A leucine in a loop of the bacterial small ribosomal subunit protein uS8 lay at the heart of this site, with side chains from two helices of a 65-residue minibinder gathered around it. Nothing described here rests on a binding measurement; all structures and effects were predicted.

Target sequence: MDSLSDLLTRIRNGVKSKKREINAPAFRLGIEVVKILKEEGYVKNYKVIDDKKQGILNVTLKYTEDNRSVISGLKRVSKPGCRIYCTKDEVPKVLDGLGLAVVSTSRGVMTGRACEEQGAGGEVLCSIW

Starting binder: SPRKRIVAAMYRLRDSGGKYTAAEVEEARRLLAEFEKVVGDDEEAKTLFDFMERRLEAMAWDLSQ

Here is the predicted structure of the unmutated complex.
């Protein structure tokens, strides 16, 4: 089962339904991705709730004053069975580079912009815009 | 071009690390309005416009808080 695809689907459905927050099972990669979403201004906040099991990743969704989601779209890029990688010179540009590519590198999970700045490549996890 | 001007402004706002001012956001809104005039029926440009408009509204909202 692809936990990252599940997380992104829950976020997508949550913003479509105008929910204040969503829950997903907590996992290391999902927490790193949501951390980037918060840092980049796509979600309002997140926390990990100890449920004495795997934990719950709680994400507070972000909307404009007129109640439109700040997230316009999300796409799972690299999938089990079809991994997608980039070099430092091939980092995908999302919406003229204004959108977000999230890349898993040997130096950690980071934005595509950070990959370019640090000269790192890796597995392209997802795009957000 | 109008597209290049608004995209450059959006990069400056993003790269500020959240330290943009209301005046900078309003200037970007003016540049976005210039871009809107040349979007036409181009679906990719419409998507870019919608994205940037949502980001600027969120920034303006955050500054008003």
């Amino acid at each position: 089962m692809d936990s990252l695809s599940d997380l992104l689907t829950r976020i997508r459905n949550g913003v479509k339904s105008k929910k204040r927050e969503i829950n997903a099972p907590a996992f290391r990669l999902g927490i790193e991705v949501v951390k980037i979403l918060k840092e980049e201004g796509y979600v309002k906040n997140y926390k990990v709730i100890d449920d004495k099991k795997q934990g719950i990743l709680n994400v507070t969704l972000k909307y404009t004053e007129d109640n439109r989601s700040v997230i316009s779209g999300l796409k799972r890029v690299s999938k089990p069975g079809c991994r997608i990688y980039c070099t430092k010179d091939e980092v995908p540009k999302v919406l003229d580079g204004l959108g977000l590519a999230v890349v898993s590198t040997s130096r950690g999970v980071m934005t595509g912009r950070a990959c370019e700045e640090q000269g790192a490549g890796g597995e392209v996890l997802c795009s957000i815009w | 071009s109008p597209r290049k001007r608004i995209v450059a402004a959006m990069y400056r706002l993003r790269d500020s690390g959240g330290k943009y001012t209301a005046a900078e956001v309003e200037e970007a809104r003016r540049l976005l309005a210039e871009f809107e005039k040349v979007v036409g029926d181009d679906e990719e440009a419409k998507t870019l416009f919608d994205f940037m408009e949502r980001r600027l509204e969120a920034m303006a909202w955050d500054l008003s808080q």

That leucine, target L98, was surrounded by V7, M10 and Y11 from the binder's first helix and F51 and M52 from its third. The third helix also reached target Y42 and the largely polar loop around target R68. Each variant was built on, and compared with, the best design so far, called the template.

## Variant 1: position 11

Substituting Y to M at position 11 was predicted to be harmless but brought no gain. Methionine lay against target G97 and L98 as tyrosine had, without its hydrogen bond to the backbone of target D96. Neither that bond nor the aromatic ring seemed essential, and the template stayed unchanged.

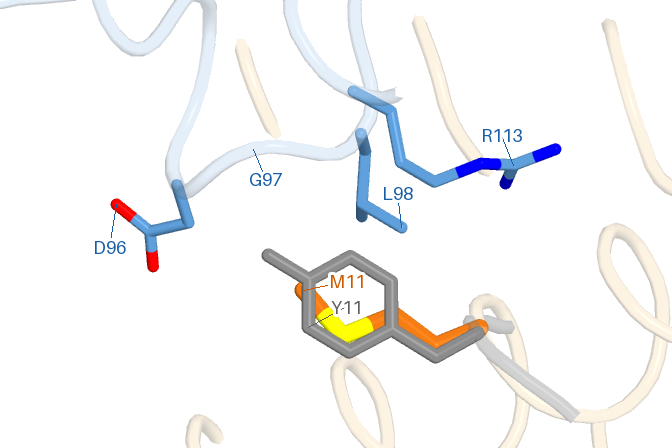
Y to M at position 11, with the old side chain gray, the new one orange, and target D96, G97, L98 and R113 blue. These views use one predicted model apiece and draw its polar contacts as dashes; the text follows the consensus of the predictions, so the two can differ.

## Variant 2: positions 52 and 55

With M to F at position 52 and R to I at position 55, the modelled interface deteriorated sharply. In the template, M52 touched target L98, while R55 rested on target Y42 and hydrogen-bonded to the backbone of target E40 and G41. Isoleucine's side chain cannot make such bonds, but the variant could not be placed reliably, leaving the cause uncertain.

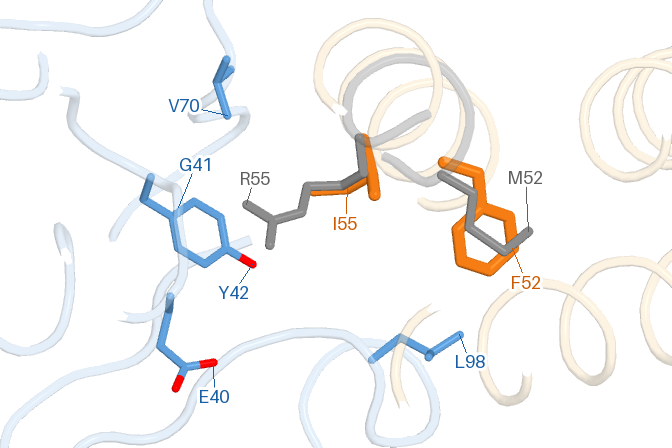
R to I at position 55 and M to F at position 52, with target E40, G41, Y42, V70 and L98.

## Variant 3: positions 14, 44 and 48

Combining R to G at position 14, E to P at position 44 and L to F at position 48 was predicted to be very harmful. Binder R14 had contacted target G97 and R113, E44 had sat near target D96, and L48 had leaned on target L95. No trustworthy arrangement emerged for comparison. Glycine and proline may have destabilized their helices, or phenylalanine may have been too bulky.

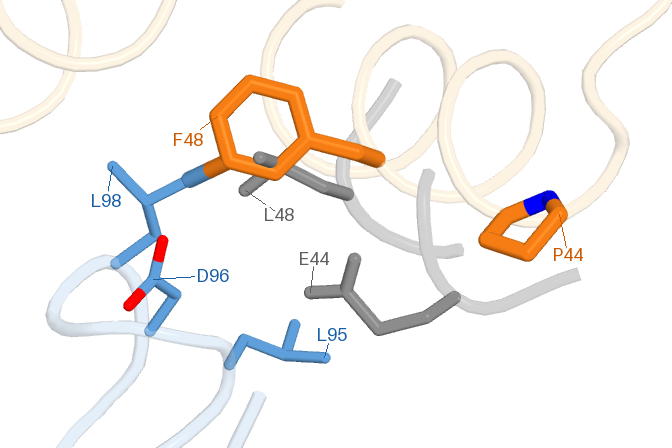
L to F at position 48 and E to P at position 44, with target L95, D96 and L98.

## Variant 4: position 11

The modelled interface improved with Y to K at position 11, and this variant became the template. Lysine preserved both the hydrogen bond to the target D96 backbone and the packing against target G97 and L98. These unchanged contacts did not explain the gain, though a positive charge near the acidic D96 may have helped.

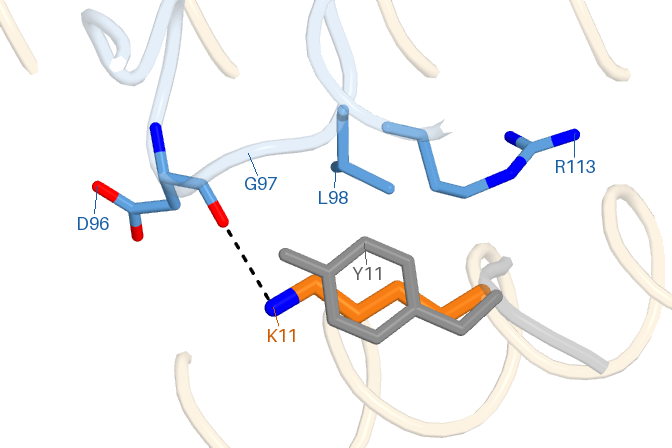
Y to K at position 11, with target D96, G97, L98 and R113.

## Variant 5: positions 44 and 55

The pairing of E to H at position 44 with R to I at position 55 came out far behind in the prediction. Histidine exchanged a like-charge approach to target D96 for packing on target L95, but isoleucine held none of arginine's contacts with target E40, G41 and Y42. Target R68 also lost its salt bridge to binder D50 and gained one to binder E57. Losing R55 seemed the likelier cause.

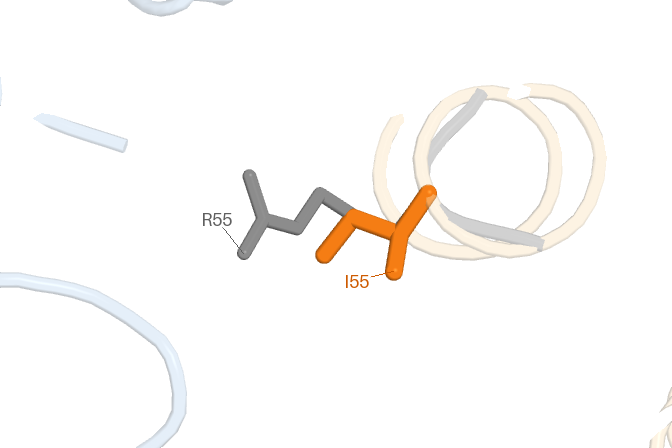
R to I at position 55, with the old binder superimposed on the new pose and no target residue near enough to draw.

## Variant 6: positions 11 and 55

A variant carrying K to G at position 11 and R to K at position 55 was inferior by the score. Glycine gave up the bond to the target D96 backbone and only grazed target L98. Binder K55 remained positive but merely brushed target E40, G41, Y42 and V70. Charge alone apparently could not reproduce arginine's hydrogen bonding, although either substitution could have caused the decline.

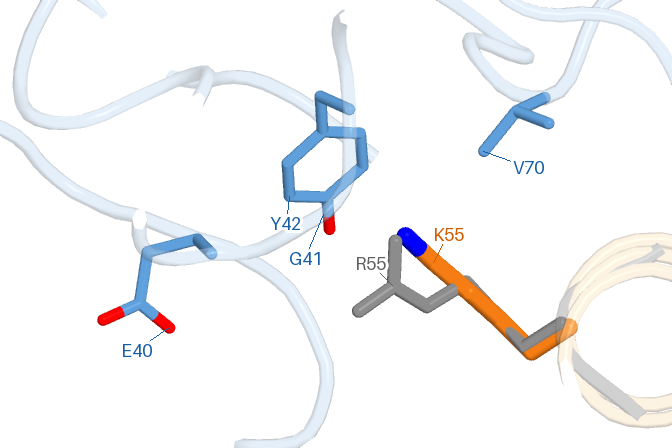
R to K at position 55, with target E40, G41, Y42 and V70.

## Variant 7: position 50

Changing D to N at position 50 left the prediction about level, and the template was retained. The salt bridge to target R68 disappeared, while binder A58 gained contact with target V70 and binder E57 approached the like-charged target D66. The bridge appeared dispensable, perhaps because binder E53 also paired with R68.

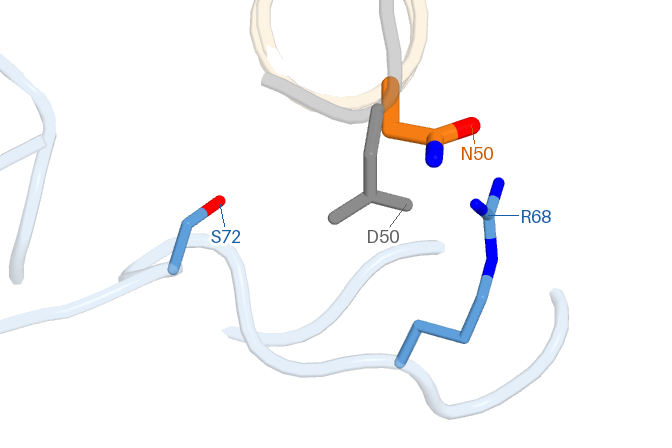
D to N at position 50, with target R68 and S72.

## Variant 8: positions 47, 52 and 61

Together, T to Q at position 47, M to I at position 52 and W to L at position 61 came out ahead in the prediction, and all were carried forward. Glutamine settled against target L95, which threonine had scarcely reached. Binder I52 and L61 kept their predecessors' contacts with target L98 and E65, respectively, and binder A58 met target V70. Closer packing was a plausible reason, but no single substitution could be credited.

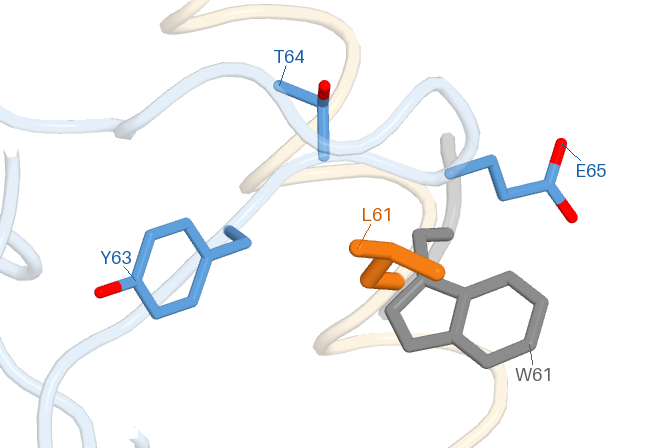
W to L at position 61, with target Y63, T64 and E65.

## Variant 9: position 51

The substitution F to Y at position 51 made no appreciable difference to the score, so the template stood. The ring still lay among target Y42, L95, L98 and W129, and its new hydroxyl hydrogen-bonded to Y42 and the L98 backbone. Those bonds may only have repaid the cost of removing the hydroxyl from water.

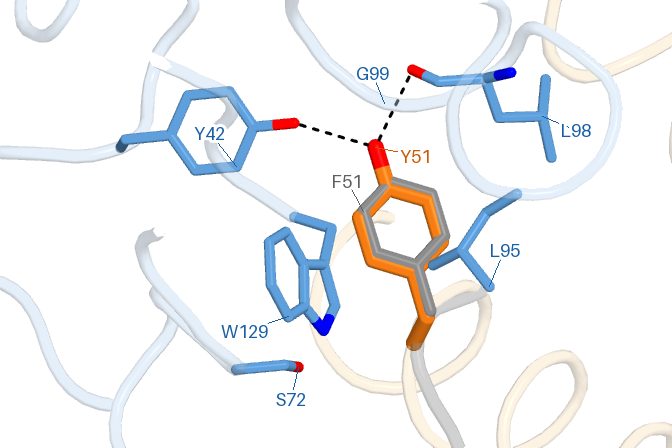
F to Y at position 51, with target Y42, L95, L98 and W129.

## Variant 10: positions 10 and 55

Introducing M to Y at position 10 and R to V at position 55 gave a design far inferior by the score. It had no dependable docked structure, so its contacts were unknown. Valine was presumably unable to replace arginine's bonds to the target E40 and G41 backbone, and tyrosine may have fitted target L98 less well than flexible methionine.

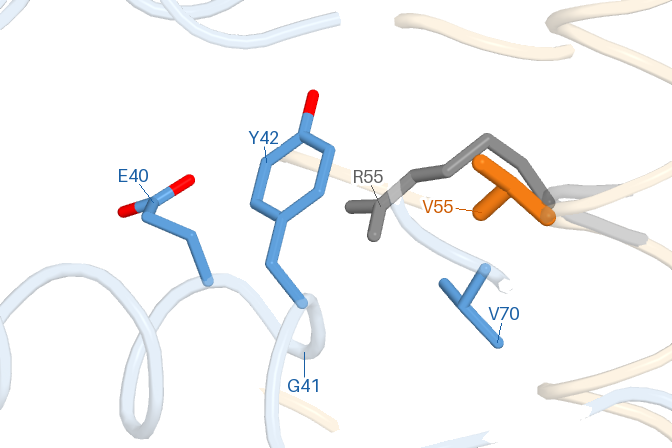
R to V at position 55, with the variant superimposed on the earlier design's pose beside target E40, G41, Y42 and V70.

## Variant 11: position 3

The charge reversal R to E at position 3 was predicted to be harmful. A salt bridge with target D96 became an encounter between negative charges. Binder V7 also lost contact with D96, and binder K11 with target G97, suggesting that repulsion loosened the first helix from this loop.

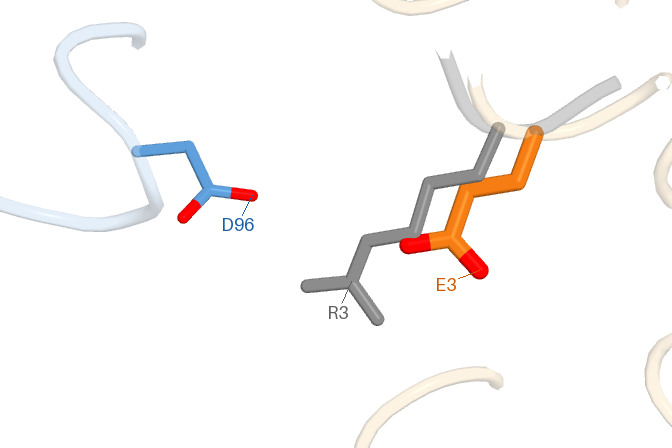
R to E at position 3, with target D96.

## Variant 12: positions 10 and 62

After M to V at position 10 and D to E at position 62, the modelled interface deteriorated. Both positions kept their partners, target L98 and K62, respectively. However, binder R55 lost its bond to the target G41 backbone, and binder A58 left target V70. Altered side-chain lengths may have shifted the binder's seating.

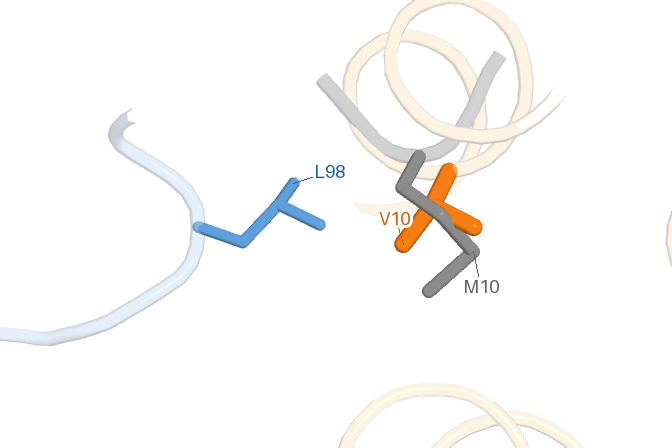
M to V at position 10, with target L98.

## Variant 13: positions 47, 52 and 55

The set of Q to L at position 47, I to L at position 52 and R to F at position 55 fell far behind in the prediction. Binder L52 still touched target L98, but L47 lost hold of target L95. Phenylalanine covered target G41, Y42 and V70 without arginine's backbone bonds, and binder R14 swapped target G97 and R113 for E40 and L98. Nonpolar packing seemed a poor replacement for those bonds, though its effect was not isolated.

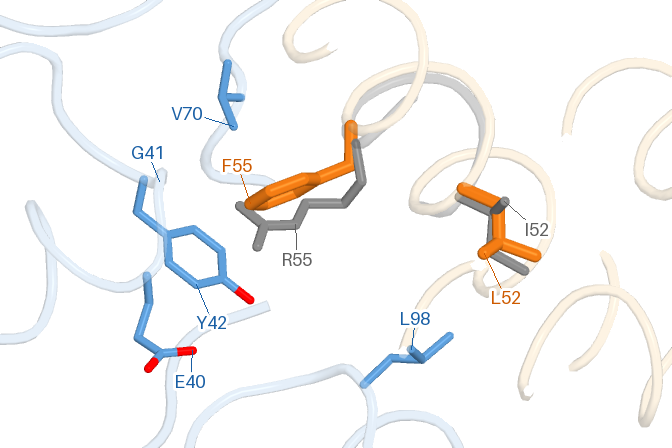
R to F at position 55 and I to L at position 52, with target E40, G41, Y42, V70 and L98.

## Variant 14: positions 51 and 57

Joining F to Y at position 51 with E to S at position 57 proved superior by the score and supplied the next template. Tyrosine again bonded to target Y42 and the L98 backbone, while binder R55 traded its bond to target G41 for one to Y42. Serine kept glutamate's contact with target T64 but removed a negative charge near target E65. Since tyrosine alone had been neutral on the same template, relief of that repulsion probably mattered, by itself or together with tyrosine.

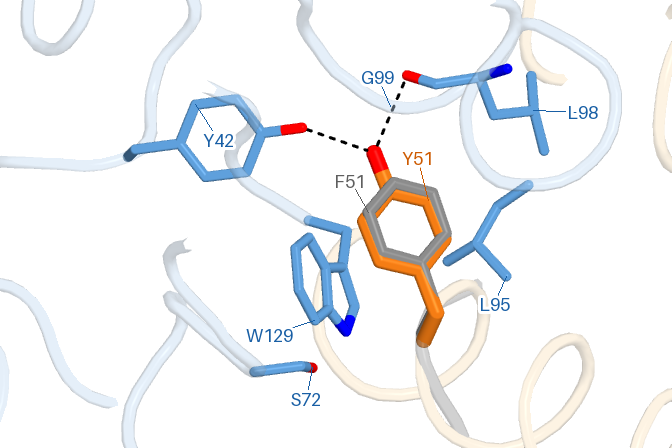
F to Y at position 51, with target Y42, S72, L95, L98, G99 and W129.

## Variant 15: positions 10, 15 and 54

Making M to V at position 10, D to N at position 15 and R to K at position 54 was predicted to be harmful. Valine still met target L98, while asparagine replaced a salt bridge to target R113 with a hydrogen bond and packing. Lysine kept the bond to the target S69 backbone, lay against target R68 and added a bond to target S72, but binder Q47 lost target L95. The missing bridge or the shorter side chain at position 10 may have outweighed the additions.

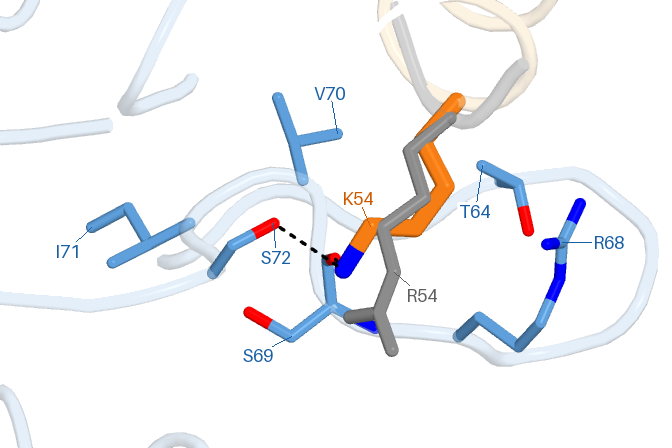
R to K at position 54, with target T64, R68, S69 and S72.

## Variant 16: position 14

With R to Q at position 14, the modelled interface improved, and glutamine entered the template. Arginine had bonded to the target G97 backbone while pressing against the likewise positive target R113. Glutamine bonded to the target L98 backbone instead, plausibly keeping an anchor without the repulsion. The gain came despite loss of the bridge between binder D50 and target R68.

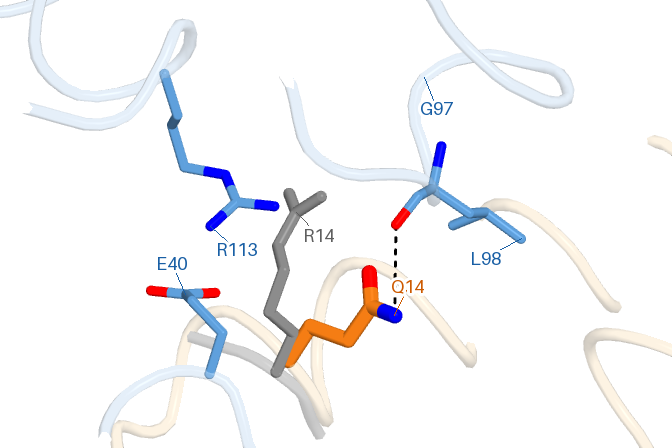
R to Q at position 14, with target E40, G97, L98 and R113.

## Variant 17: position 58

The substitution A to Q at position 58 came out behind in the prediction. Glutamine kept alanine's contact with target V70 and also reached target K62. The contacts offered no clear explanation, though a larger polar group may have crowded this spot.

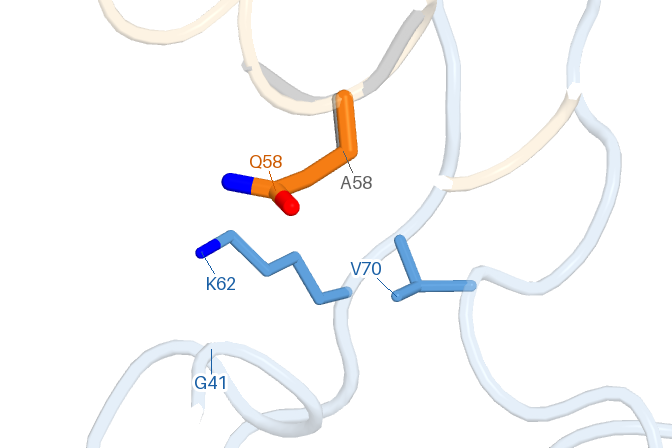
A to Q at position 58, with target G41, K62 and V70.

## The resulting design

Variant 16 was the best overall, far ahead of the starting binder in the prediction and with a confidently modelled interface. It had accumulated K11, Q14, Q47, Y51, I52, S57 and L61.

Final binder: SPRKRIVAAMKRLQDSGGKYTAAEVEEARRLLAEFEKVVGDDEEAKQLFDYIERRLSAMALDLSQ

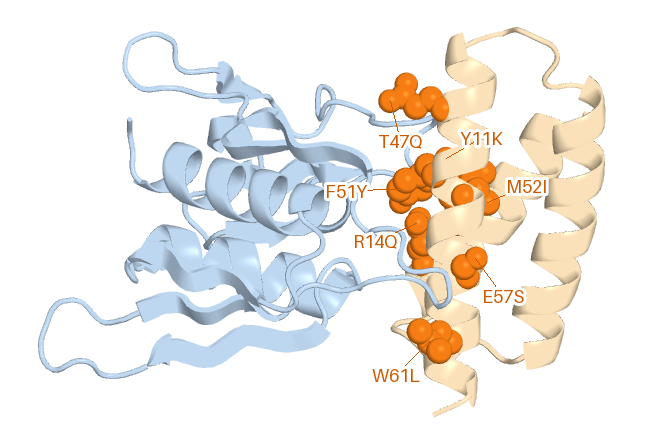
The final complex, with the target pale blue, the binder pale orange, and side chains that differ from the start as orange spheres.

The predictions favored a nonpolar collar around target L98, formed by binder V7, M10 and I52, with an aromatic ring at position 51 also reaching target Y42, L95 and W129. Binder Q47 and L48 covered target L95. Around this core, they favored side chains that hydrogen-bonded to the target's backbone: lysine at 11, glutamine at 14 and arginine at 55. Every variant lacking binder R55 or M10 fell behind, although neither was ever replaced alone.

At the rim, the predictions favored complementary charge, most clearly binder R3 against target D96 and more tentatively binder D15 against target R113, whereas the salt bridge from binder D50 was expendable. Neutral polar residues suited positions 14 and 57, and alanine was preferred to glutamine at 58. The main things to avoid were an acid at position 3, like charges facing target R113 or E65, and nonpolar replacements for binder R55.